# Shaping a minibinder against an LTXXQ motif family protein

The target, an LTXXQ motif family protein from Flavobacteriaceae (possibly one domain of it): MNFQCFKYLVPAVVILLSLQSSFGQQQECTLGVGGKDNEVIIQVFQLNQEQQQKLEEWSGEFLLIQKEHRDNVRELFDTHPQDTPSQLLQMSEKFALLKEELLTASRNIDRKLLALFNDRQYMRYIELCEEVKRRPMLRSE

The starting minibinder, 82 residues long: MKTREEQLLEVAKRVLRLQVDEVFENFPNTTIADKQQKVFLALLSGDKEKIKAALDDLFDEDNIESVSDEMFEIRDEILEVL

The two are predicted to dock like this:
């Protein structure tokens, strides 16, 4: 009596769970302060003058971090053995650590700018993150 | 004269170098970067079927607009060596 309904309910639930799993792996919604998009950030979020000054200050500090990162990557590629697949894999793992350090510094700067956002700016940030299907960073953490 | 293994290793270095440039120019598209890393790992394995599968995944219709011109050149070189 209920077997026909049960047969259809089980497949439908599996399909819905699969779709939700596809949307469950979201990247963080980064701004990229100090990269190429500072002017876009200023315009999209309508940053006030004090926010713009902090953006520029933190961008300057990030340029030093980028230079150090570039130097470290250059040193790695210049000195690390890369004649075998195992050596190249090891080099790529060390590069991934350097990359993660840079991305962490970038995310920290993004969080500092988000901490200066008023409620209207932060709601706009949330809306844009949802449009691109990325996980918003918390403003106070 | 380079062996097939040496040719695959050289191409793997190009894929890794592409990730370096991407970080400096624009924070990476994580989806594309993850798929490029899978191509890199497949190249290191030397397994033709893993390499083909990784390339098919990266050059899927959903990703094709985000794939760089250099990565297209790398794909062509890989296919010539396989």

The site is mostly helical. The binder's first helix runs from target Pro85 and Leu88, past Phe77 and Phe95, to Arg70. A binder loop then lies against target Phe62 and Ser106, and the second helix returns along target Ser92 and Leu89.

All structures and outcomes here come from computational prediction, and none from experiment. Each mutant is built on, and compared with, the best design so far, called the working design.

## The two helices and the turn between them

Q37Y leaves the design a far stronger predicted binder. In the binder's second helix, Gln37 only grazes target Ser92, whereas Tyr37 packs against it and forms a hydrogen bond. The pose also shifts, bringing binder Gln19 and Val23 onto target Phe95, while binder Phe27 trades target Gly32 for Leu102. The gain may reflect both the ring's own fit and this reseating. Q37Y enters the working design.

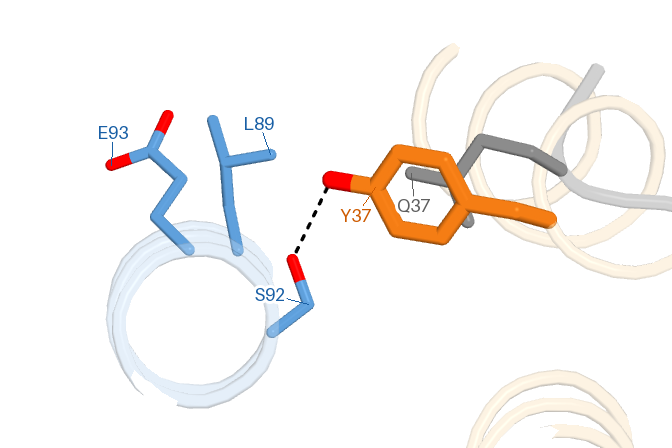
Q37Y beside target Leu89, Ser92 and Glu93, with the old side chain gray, the new one orange and target residues blue. The close-ups each come from a single predicted structure, whose polar contacts are dashed; only those that persist from model to model count as bonds in the text.

The D34E mutant's predicted grip on the target is looser than before. Binder Asp34, also in the second helix, forms a salt bridge with target Lys99. Glu34 loses it and merely brushes target Gln27, and binder Val23 leaves target Phe95. The charge is unchanged, so the extra methylene probably misplaces the carboxylate. Asp34 stays.

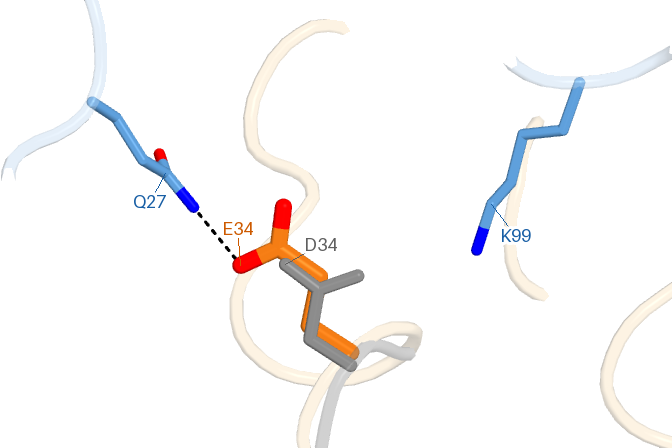
D34E with target Gln27 and Lys99.

The binder bearing K13R is predicted to engage the target about as tightly as the working design does. In the first helix, both lysine and arginine hydrogen-bond to the backbone of target Gln82 and rest on Leu88. Arginine adds packing against Gln82 without evident benefit, so either long donor seems adequate. Lys13 stays.

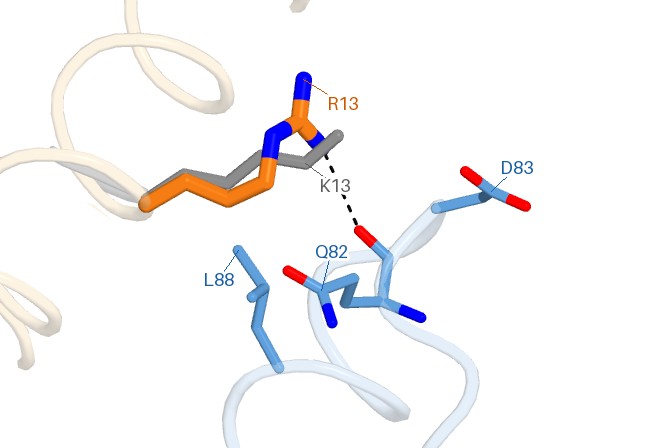
K13R with target Gln82, Asp83 and Leu88.

Under N29D, the modelled interaction is essentially unaffected. Binder Asn29, in the loop, lightly touches target Arg134, and Asp29 makes only glancing contact with target Arg134 and Gln27. Binder Phe24 picks up target Val73 and Leu102, to no clear advantage. The edit is set aside.

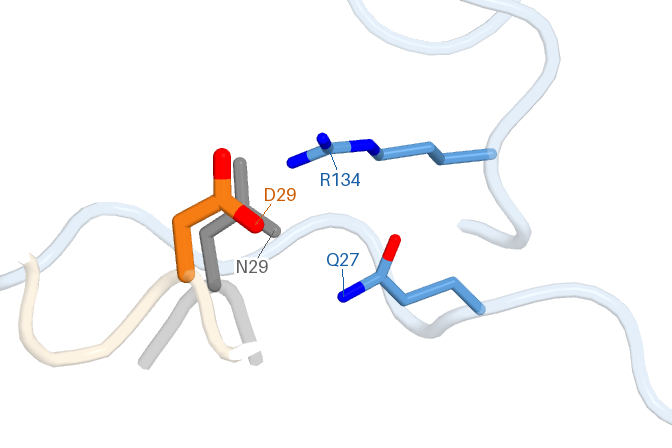
N29D with target Gln27 and Arg134.

Note that F24V leaves predicted affinity about as it is. Binder Phe24, near the end of the first helix, lies against target Gln66 and Arg70, and valine keeps only Arg70. Binder Val23 also loses target Phe95, and binder Phe27 loses target Leu102. These losses cost little, which suggests the ring is dispensable in this design. The working design nevertheless keeps Phe24.

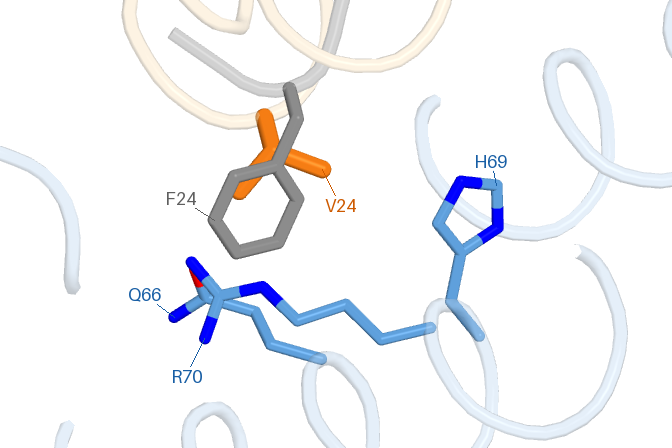
F24V with target Gln66, His69 and Arg70.

Given L41W, binding is expected to be greatly diminished. Binder Leu41, in the second helix, scarcely reaches target Leu89, while tryptophan packs against it. Elsewhere, binder Phe24 gains target His69 and binder Val23 loses target Phe95. That same loss is tolerated with F24V, so the contacts do not explain so large a drop; the bulky indole may simply be hard to accommodate. Leu41 stays.

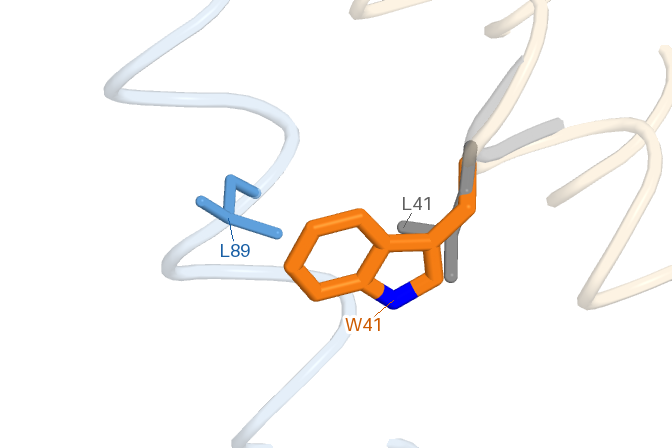
L41W with target Leu89.

## The loop and its flanks

P28G makes the design a stronger predicted binder. Binder Pro28 sits against target Thr30 and Gly32, whereas Gly28 forms a backbone hydrogen bond to target Thr30. Glycine has the amide hydrogen and flexibility that proline lacks, and either could enable this bond. Binder Phe24 gains target His69, Val73 and Leu102, while binder Gln19 and Phe27 lose their packing with target Phe95 and Leu102, respectively. P28G joins Q37Y in the working design.

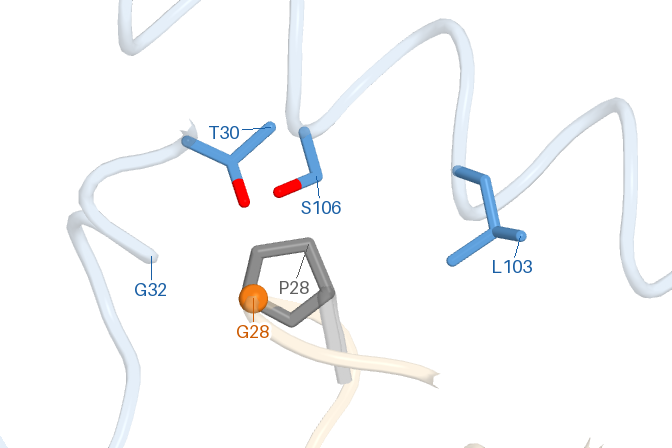
P28G with target Thr30, Gly32, Leu103 and Ser106.

The Q19D mutant's computed grip is not appreciably tighter or looser than before. Binder Gln19, in the first helix, now only skims target Phe95 and Lys99. Aspartate skims Phe95 alone and forms no salt bridge with the lysine. Binder Val20 and Phe24 rearrange their contacts with little net effect. The edit is not kept.

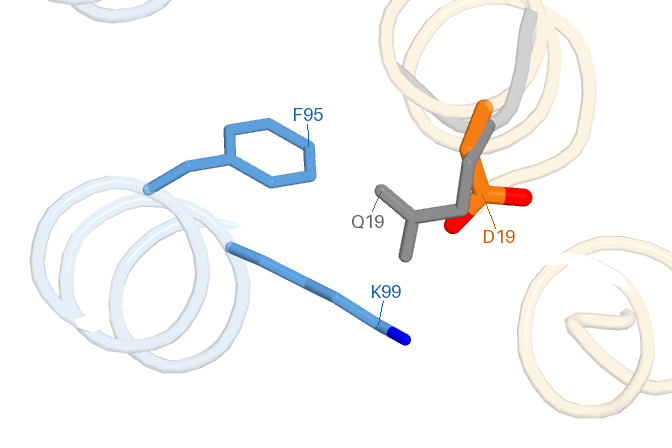
Q19D with target Phe95 and Lys99.

The binder bearing V23A is predicted to engage the target far less tightly than the working design does. Binder Val23, in the first helix, nestles against target Phe95 and Lys99, whose long aliphatic stem offers a nonpolar surface. Alanine loses both and just grazes target Leu102, while neighbouring binder Phe24 loses target Val73 and Leu102. Removing valine's branches probably leaves a gap in the hydrophobic packing. Val23 stays.

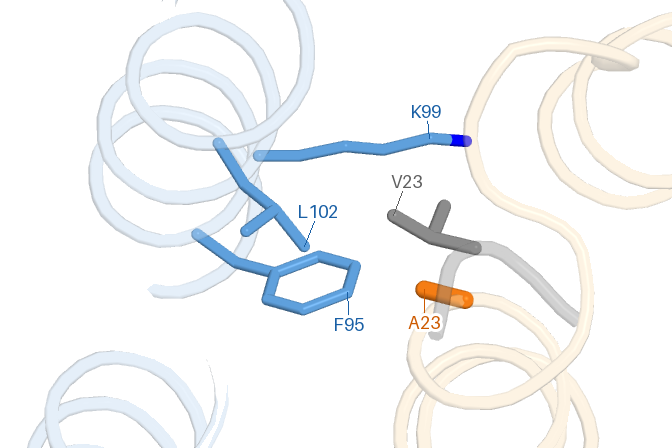
V23A with target Phe95, Lys99 and Leu102.

Under F27M, interaction with the target is predicted to be disfavoured. In the binder's loop, Phe27 contacts target Gly32, Gly34, Gly35, Phe62 and Ser106. Methionine keeps Phe62 but otherwise turns to target Gln66, Leu102 and Leu103, and binder Leu44 gains target Leu88. Glycines leave their backbone exposed, and a flat ring probably covers that surface better than a flexible chain. Phe27 stays.

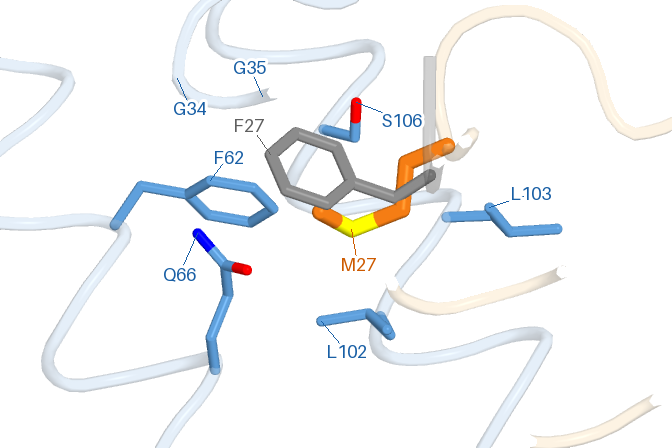
F27M with target Gly34, Gly35, Phe62, Gln66, Leu102, Leu103 and Ser106.

Note that T30L leaves computed affinity much as it is. At the start of the binder's second helix, threonine and leucine both lean on target Leu103. Binder Leu44 again picks up target Leu88, but the larger side chain itself finds no new partner. The binder keeps Thr30.

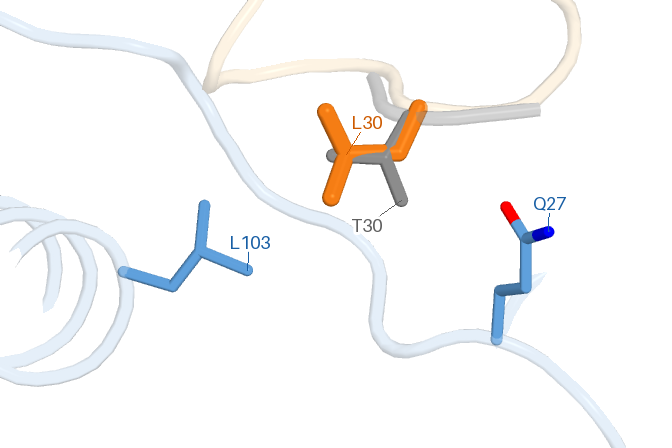
T30L with target Gln27 and Leu103.

## Along the first helix

Given Q19S, binding is expected to be essentially unaltered. Binder Gln19 has only marginal contact with target Phe95 and Lys99, and serine has no lasting contact at all. Together with Q19D, this suggests that the position contributes little. Gln19 stays.

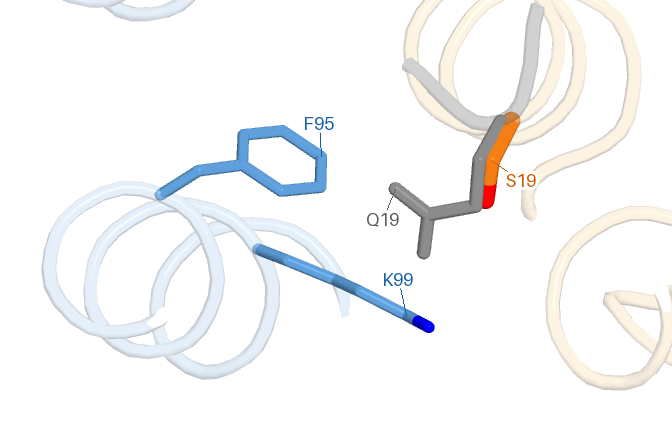
Q19S with target Phe95 and Lys99.

L16H leaves the design about as good a predicted binder as before. Binder Leu16 rests on target Phe77 and Ser92; histidine retains both and adds target Phe95. Binder Gln19 also gains Phe95, and binder Leu44 gains target Leu88. The imidazole seems an adequate substitute among these aromatic rings, but more contacts need not mean a better design. Leu16 stays.

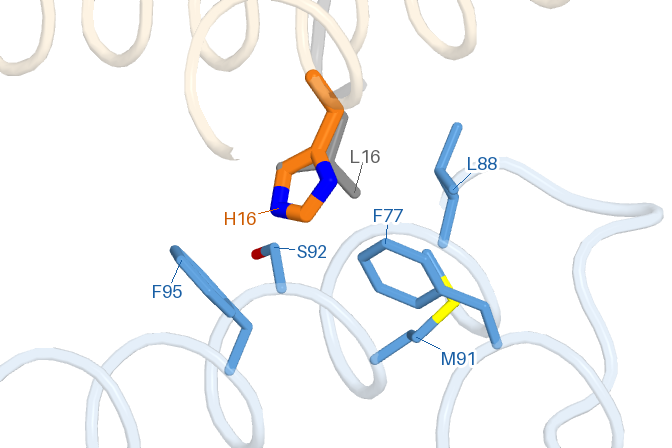
L16H with target Phe77, Leu88, Met91, Ser92 and Phe95.

The L9M mutant's modelled grip is about as tight as before. At binder position 9, leucine and methionine both cover target Thr84, Pro85 and Leu88. This patch appears to accept either of these similarly sized nonpolar side chains. The edit is set aside.

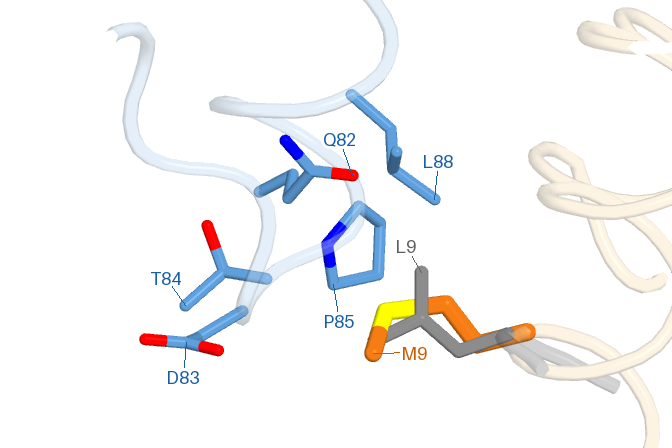
L9M with target Gln82, Asp83, Thr84, Pro85 and Leu88.

## Polar residues in and near the loop

The binder bearing N29D, now alongside Gly28, is predicted to engage the target about as tightly as the working design does. Here binder Asn29 hydrogen-bonds to target Arg134, and aspartate turns that bond into a salt bridge. The cost of stripping water from the charges may offset their attraction. The edit helps in neither background, and Asn29 stays.

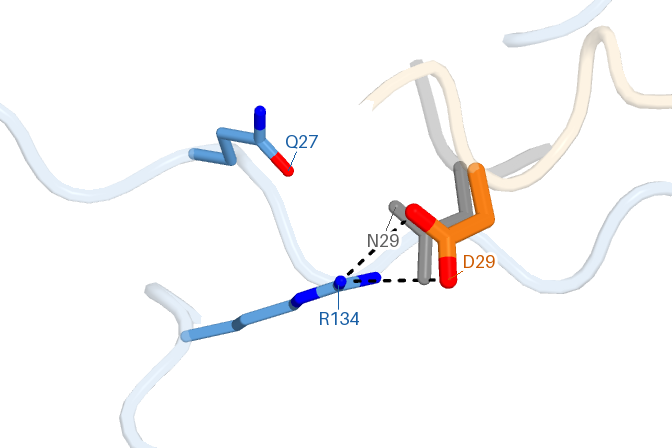
N29D with target Gln27 and Arg134.

Under D34Q, the modelled interaction is strongly disfavoured. In this working design, binder Asp34 only brushes target Gln27 and Lys99, and glutamine makes no persistent contact. The pose shifts: binder Gly28 loses its hydrogen bond to target Thr30, and binder Phe24 loses target Val73 and Leu102. New packing by binder Leu9, Gln19 and Val20 does not compensate. Aspartate's faint direct contacts cannot explain the drop, but since D34E also does worse, its short reach and charge together may help seat the binder. Asp34 stays.

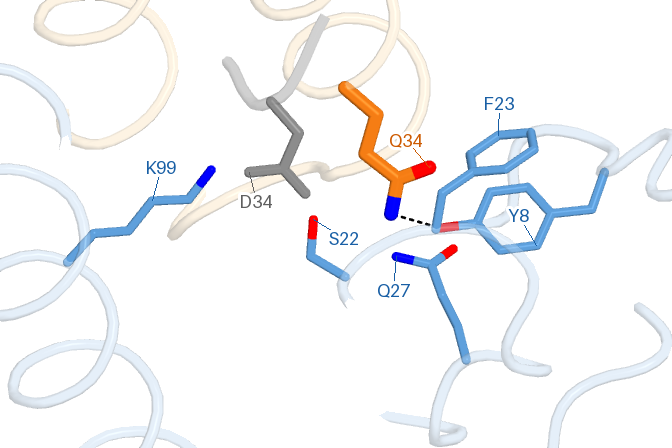
D34Q with target Tyr8, Ser22, Phe23, Gln27 and Lys99.

Note that N26D leaves predicted affinity roughly as it is. Binder Asn26, in the loop, hydrogen-bonds to target Lys36. Aspartate only packs against that lysine and brings its negative charge close to target Asp37, so attraction and repulsion may cancel. The edit is not kept.

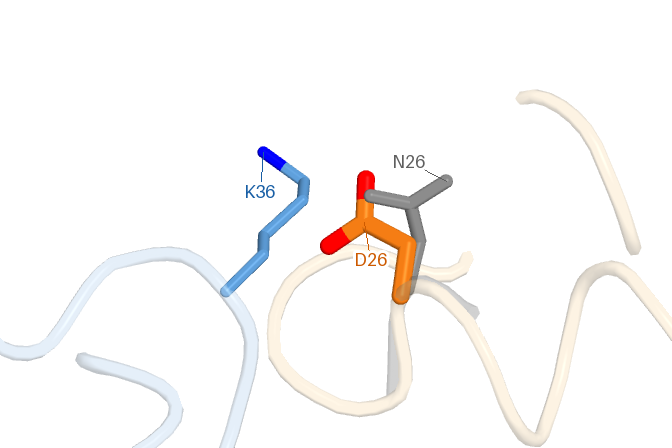
N26D with target Lys36.

## The interface as a whole

The best design carries Q37Y+P28G and is predicted to bind far better than the starting one, with a confidently modelled interface.

Its sequence: MKTREEQLLEVAKRVLRLQVDEVFENFGNTTIADKQYKVFLALLSGDKEKIKAALDDLFDEDNIESVSDEMFEIRDEILEVL

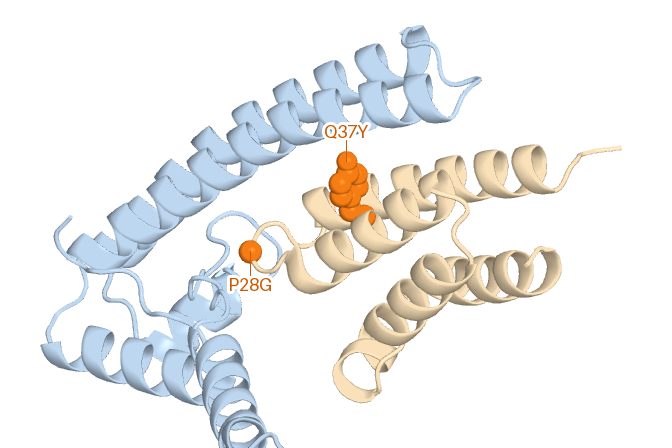
The final complex, with the target pale blue, the binder pale orange and the changes from Q37Y+P28G as orange spheres.

The predictions favour a mostly nonpolar contact face with a few well-placed hydrogen bonds. On the binder, they call for tyrosine at 37 to meet target Ser92, valine at 23 to fill the space by target Phe95 and Lys99, a flat aromatic ring at 27 to cover the target's glycine-rich loop, and glycine at 28 for a backbone bond to target Thr30. At 34, near target Lys99, they favour the short, acidic aspartate.

Binder Val20, Phe40 and Leu44 also supply packing, although no edit tests them. Binder positions 9, 13, 16, 19, 24, 26, 29 and 30 tolerate the substitutions tried without clear gain. The predictions argue against shrinking the binder's Val23 to alanine, exchanging its Phe27 for methionine, replacing its Asp34 with the longer glutamate or glutamine, or placing a bulky tryptophan at 41.